The binder covers an exposed strand edge on dynein light chain from flowering plants (Mesangiospermae), along with a lysine-rich helix on one side and a patch of aromatic residues on the other. All structures and changes in binding described here are computed, and none has been confirmed by measurement.

Target: MLEGKAMIQDTDMPVKMQLQAMSCASEALDLFDVLDCKSIATHIKKEFDLRYGPGWQCVVGSNFGCFFTHTKGTFIYFCLETLNFLIFKGAAA

Starting minibinder, 65 residues: NSRRLRIEVEINQDPDDPNFVFIEVYVNGRLKFVFLGDAGYLKTPEAVLNVVYSVSAPFIEEFLQ

Computed backbone of the complex, before any changes:
């Protein structure tokens, strides 16, 4: 049972992709110290690039502003444990 | 006044994959944010500054109030 539940703040991703994002973040927190945001971000970006093709950006850290242009259907901002996560694919017309 | 807000930015390329660019933002000496993106996404000063602005804005707004 997932007791450390992710809390979605905002997203336009399909539900399946949302679940993958939260699962990837959970896996990264199992592998790395919560203070090791570089390793956490790397894990998530590598998994998304592998699964969905290149061009994914990832932000990990404290509460932050989300002013990023993104491809439709590729954005999620969520909180898991003490960290906030932003995953998105770069802007496209 | 004696209050200050220090925002420090480190931009580093992953030594194992030069397409991975890290922007690490410290607020008052503590690492608060790591943005990991592609070099193609971060290829202009404007793209980098937008990242720094976006992650830093809540701290700046709180400080100015």
């Amino acid at each position: 049972m997932l007791e450390g539940k992710a809390m979605i703040q905002d997203t336009d991703m399909p539900v399946k992709m949302q679940l993958q994002a939260m699962s990837c973040a959970s896996e990264a927190l199992d592998l790395f110290d919560v203070l090791d945001c570089k390793s956490i971000a790397t894990h998530i970006k590598k998994e998304f690039d592998l699964r969905y093709g290149p061009g994914w950006q990832c932000v990990v850290g404290s509460n932050f502003g989300c002013f990023f242009t993104h491809t439709k259907g590729t954005f999620i901002y969520f909180c898991l444990e003490t960290l906030n996560f932003l995953i998105f694919k770069g802007a496209a017309a | 006044n004696s209050r200050r807000l220090r925002i420090e930015v480190e931009i580093n390329q992953d030594p194992d994959d030069p397409n991975f660019v890290f922007i690490e933002v410290y607020v008052n000496g503590r690492l608060k944010f790591v943005f990991l993106g592609d070099a193609g996404y971060l290829k202009t000063p404007e793209a980098v500054l937008n990242v720094v602005y976006s992650v830093s804005a809540p701290f700046i707004e709180e400080f100015l109030q």

The binder's third strand pairs with the backbone of target Cys58, Val60 and Ser62, while its helix lies against target Phe64, Phe67 and Phe68. Each design is compared with the parent sequence, meaning the best so far.

Q: Would S54M help or hurt the interaction?

A: It is predicted to hurt. Ser54, in the binder's helix, hydrogen bonds to the backbone of target Gly65 and Phe67. Methionine rests against that loop but makes neither bond, suggesting that a small polar residue fits better.

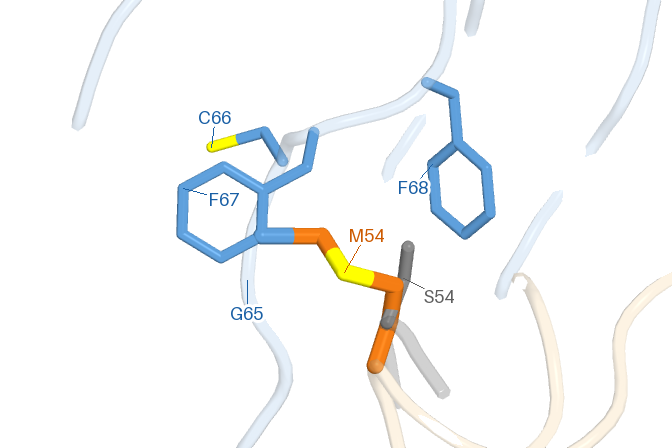
S54M beside target Gly65 to Phe68, with the old side chain gray, the new one orange and target residues blue. In every panel, a dashed line is a polar contact in that particular model; only those that persist from model to model count as bonds in the text.

Q: Would G37Y/Y41M hurt how the binder sticks?

A: Yes, it is predicted to hurt badly. Binder Gly37 only grazes the target from the third strand, while loop residue Tyr41 lies against target Gln57, Phe88 and Gly90. The design cannot be placed reliably, and neither replacement can be blamed alone.

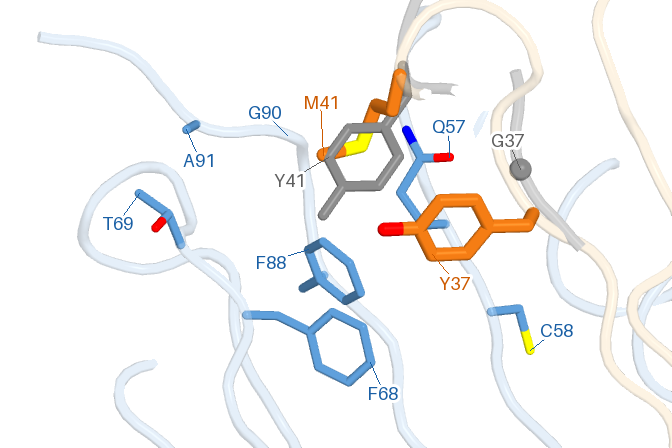
G37Y/Y41M laid onto the parent's pose, near target Gln57, Phe88 and Gly90.

Q: Does F33N qualify as an improvement?

A: It doesn't; predicted binding falls sharply. The binder's third-strand Phe33 covers target Gly61 to Phe64. No dependable pose emerges with asparagine, so this parent may rely on the ring's packing.

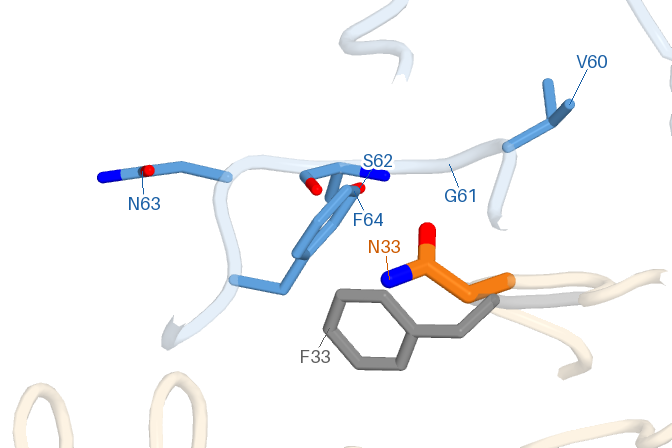
F33N laid onto the parent's pose, beside target Val60 to Phe64.

Q: Does F35M/Y41D cost any binding?

A: Yes, a large loss is predicted, with no reliable pose. The binder's strand residue Phe35 and loop residue Tyr41 both touch target Gln57 and Phe88. Removing both rings probably uncovers that shared patch.

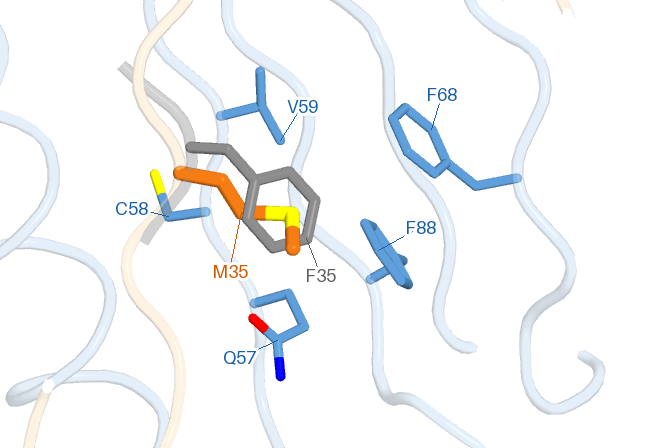
F35M near target Gln57, Val59, Phe68 and Phe88.

Q: Is V55Q expected to increase affinity?

A: No; a large decrease is expected. Val55, in the binder's helix, meets target Phe64. The new pose is uncertain, but a polar amide plausibly suits this greasy spot poorly.

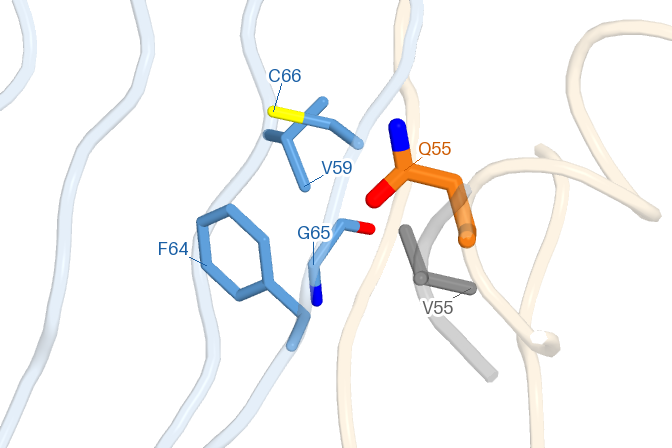
V55Q near target Val59 and Phe64.

Q: Would N12E/L36A help or hurt?

A: It is predicted to help, and this becomes the parent sequence. On the binder's first strand, Asn12 has no steady contact, whereas Glu12 forms a salt bridge with target Lys38. On the third, Ala36 gives up leucine's contacts with target Thr42 and Lys45 but keeps Ala41 and the backbone bond to Cys58. The charge pairing, the reduced bulk or both could be responsible.

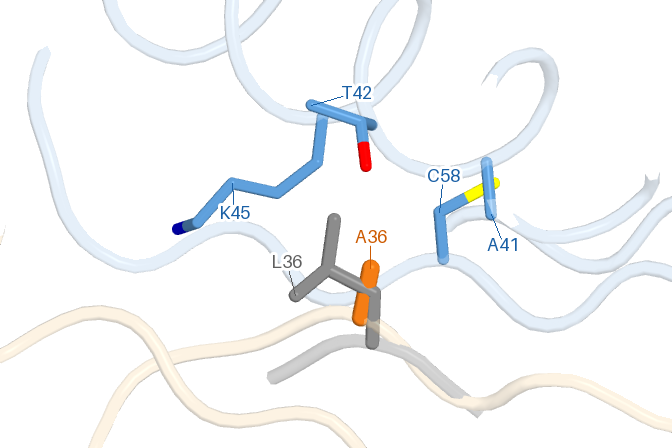
L36A among target Ala41, Thr42, Lys45 and Cys58.

Q: Would Y41D alone hurt the binder's hold?

A: Yes, it is predicted to hurt. Aspartate hydrogen bonds to target Gln57 but loses tyrosine's reach to Phe88 and Gly90. The new bond apparently cannot replace a broad ring.

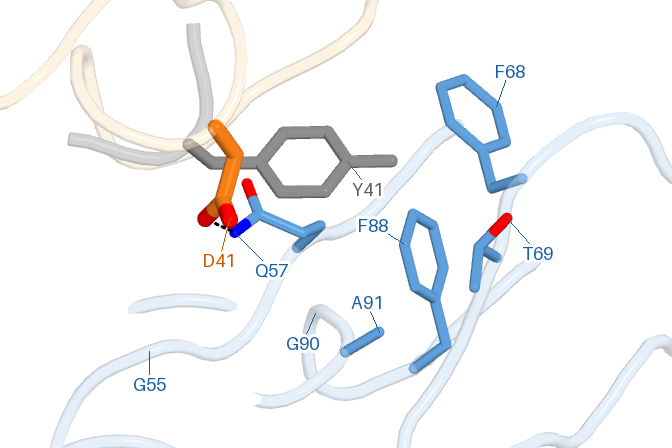
Y41D near target Gln57, Phe88 and Gly90.

Q: If only gains count, does V55L qualify?

A: It qualifies; predicted binding rises greatly, and the replacement joins the parent sequence. Valine touches only target Phe64, while leucine also reaches Val59 and Phe68 and makes a backbone bond with Gly65. The longer side chain seems to fill this hydrophobic hollow better.

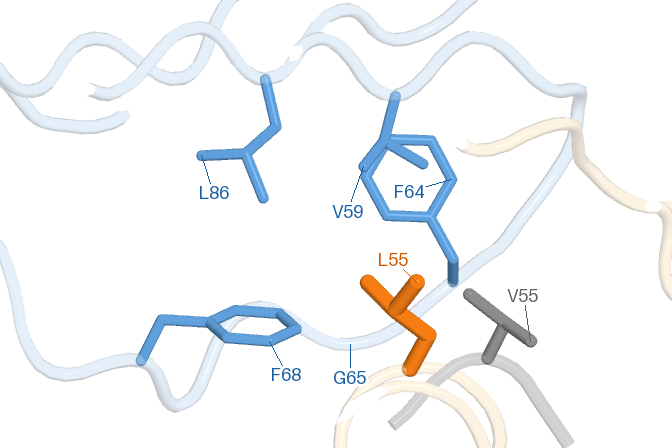
V55L among target Val59, Phe64, Gly65 and Phe68.

Q: Does D38I/L55I cost anything?

A: Yes, much of the predicted binding is lost. Replacing the binder's third-strand Asp38 removes a like charge near target Asp49, but also the salt bridge to Lys45. Binder Ile55, branched nearer the backbone than leucine, only brushes target Phe64 and Gly65. Either loss could matter.

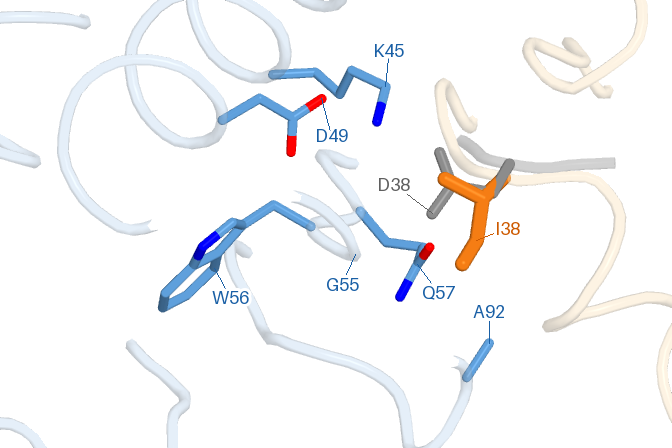
D38I near target Lys45, Asp49 and Gly55.

Q: Is G37I/Y41A expected to raise affinity?

A: No; a steep drop is expected. Binder Ile37 leans on target Gln57, which glycine hardly reaches, but Ala41 loses all of tyrosine's contacts. Binder Asp38 also loses its backbone bond to target Gln57, so the disturbance appears to spread.

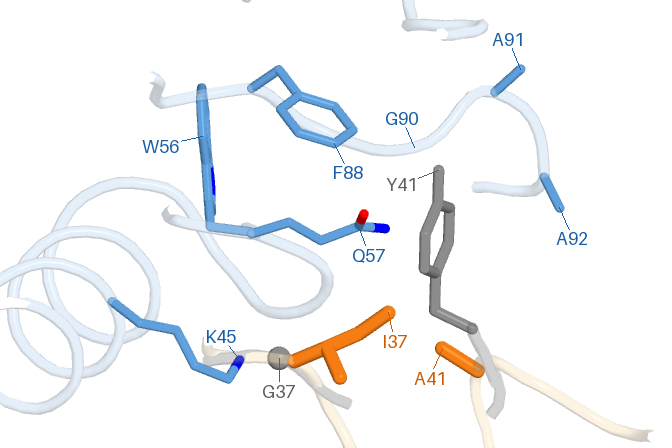
G37I/Y41A near target Gln57, Phe88 and Gly90.

Q: Would V34L/Y41A help or hurt?

A: It is predicted to hurt. Leu34, on the binder's third strand, keeps valine's contacts with target Cys37, Lys38 and Val60, while binder Ala41 scarcely meets the target. The missing ring is the likelier cause, though this pair does not isolate it.

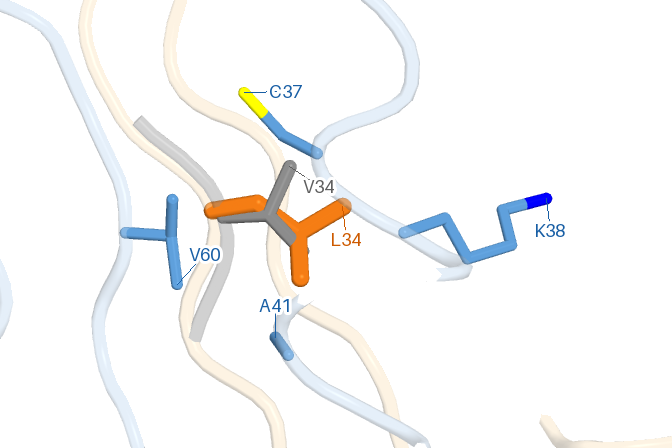
V34L beside target Cys37, Lys38 and Val60.

Q: Would V34I hurt how the binder sticks?

A: No, little effect is predicted, and the parent sequence stays. Like valine, isoleucine sits against target Cys37 and Lys38 and bonds to the Val60 backbone. Its extra carbon finds no new partner.

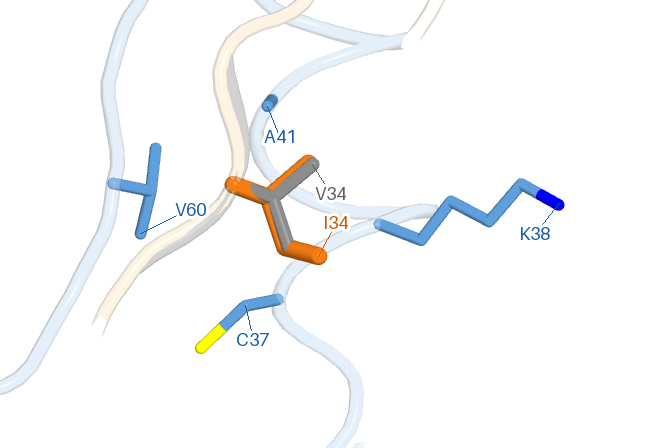
V34I beside target Cys37, Lys38 and Val60.

Q: Does F20L qualify as a gain?

A: It doesn't; predicted binding is flat. Phe20, on the binder's second strand, spans target Thr42, Lys45 and Lys46. Leucine keeps only Lys45, suggesting that the other contacts add little.

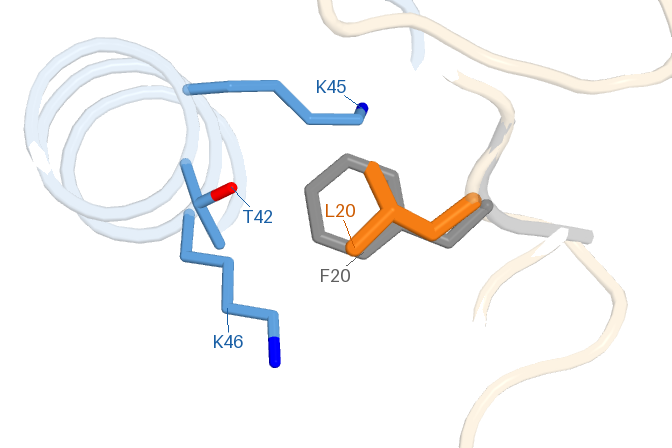
F20L facing target Thr42, Lys45 and Lys46.

Q: Does N50T cost any binding?

A: No; predicted binding holds, though the replacement is not kept. In this parent, helix residue Asn50 merely skims target Ala93, and threonine has no steady contact, so little seems at stake.

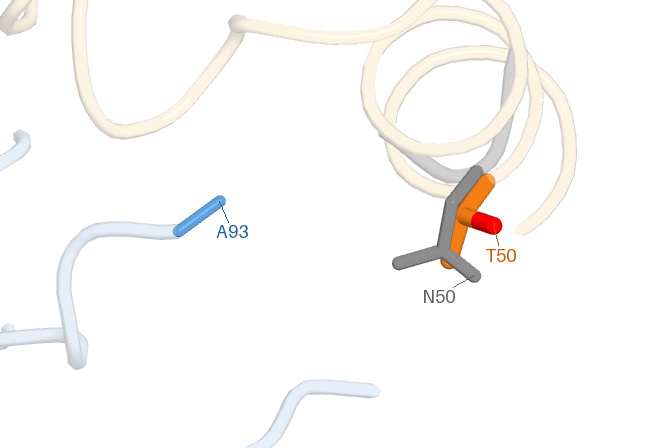
N50T near target Ala93.

Q: Is F33N expected to increase affinity in the current parent?

A: Yes, an increase is expected, and it is carried forward. Asparagine gives up the ring's contact with target Val59, keeps Phe64 and hydrogen bonds to the backbone of Ser62 and Asn63. The same replacement fares far worse in the starting sequence. Perhaps N12E/L36A/V55L now secures the binder well enough for these polar bonds to pay off.

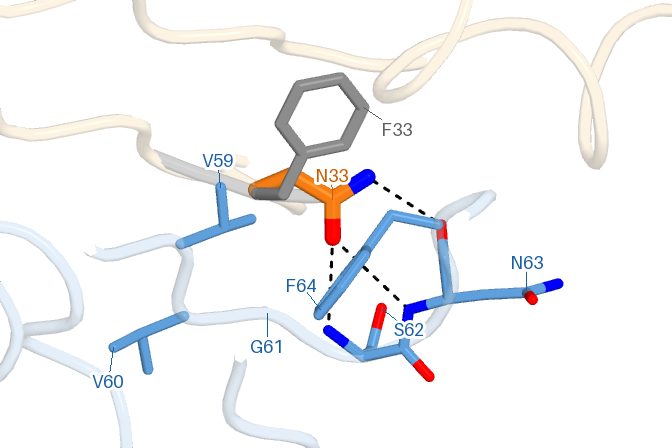
F33N beside target Ser62, Asn63 and Phe64.

Q: Would A36L/F59W help or hurt?

A: It is predicted to hurt greatly. Binder Leu36 regains target Thr42 and Lys45. In the binder's helix, Phe59 touches target Asn63, and tryptophan adds contact with Ser62 and a bond to the Asn63 backbone. Binder Leu55 loses target Val59, but the contacts do not readily explain so large a drop.

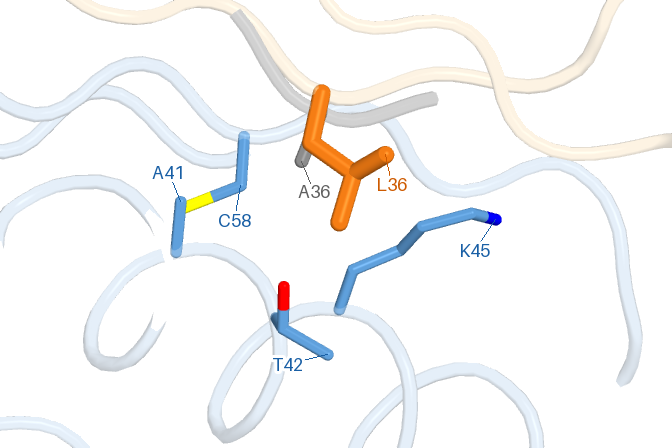
A36L among target Ala41, Thr42, Lys45 and Cys58.

Q: Would L31G/Y53F hurt the binder's hold?

A: Yes, it is predicted to hurt severely, leaving no trustworthy pose. Binder Leu31 has little contact with the target, but a flexible glycine may loosen the third strand. Helix residue Tyr53, which rests on target Phe67, loses only its hydroxyl. The two effects cannot be separated.

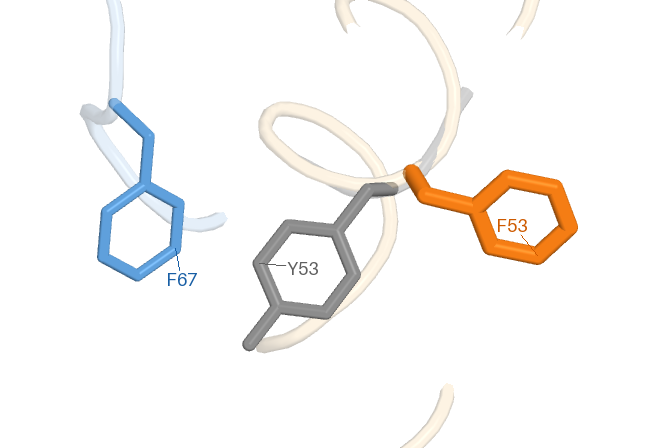
Y53F laid onto the parent's pose, beside target Phe67.

The best design overall carries N12E/F33N/L36A/V55L. It ranks far above the start in predicted binding, and its interface is modelled with confidence.

Final sequence: NSRRLRIEVEIEQDPDDPNFVFIEVYVNGRLKNVFAGDAGYLKTPEAVLNVVYSLSAPFIEEFLQ

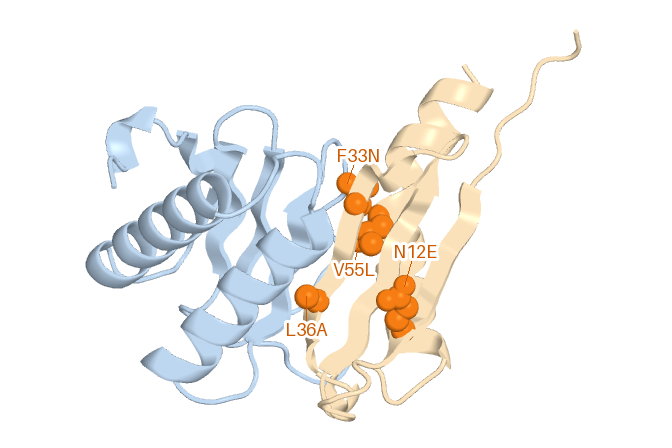
The final complex, with the target pale blue, the binder pale orange and side chains that differ from the start as orange spheres.

For this target, the predictions favor a binder strand that pairs with the backbone of target Cys58, Val60 and Ser62. Along that binder strand, they support valine or isoleucine at 34, and asparagine at 33 only in the company of the other retained replacements. The best design also has Phe35, small residues at 36 and 37, and acidic Glu12 and Asp38 facing target Lys38 and Lys45, although none of these positions is varied alone.

The clearest predicted preferences in the binder are leucine at 55 reaching target Val59, tyrosine at 41 covering target Gln57 and Phe88, and serine at 54 against the target loop around Gly65. Binder positions 20 and 50 look more tolerant. The predictions argue against glutamine at 55, methionine at 54, removing the ring at 41, and assuming that more contacts mean tighter binding.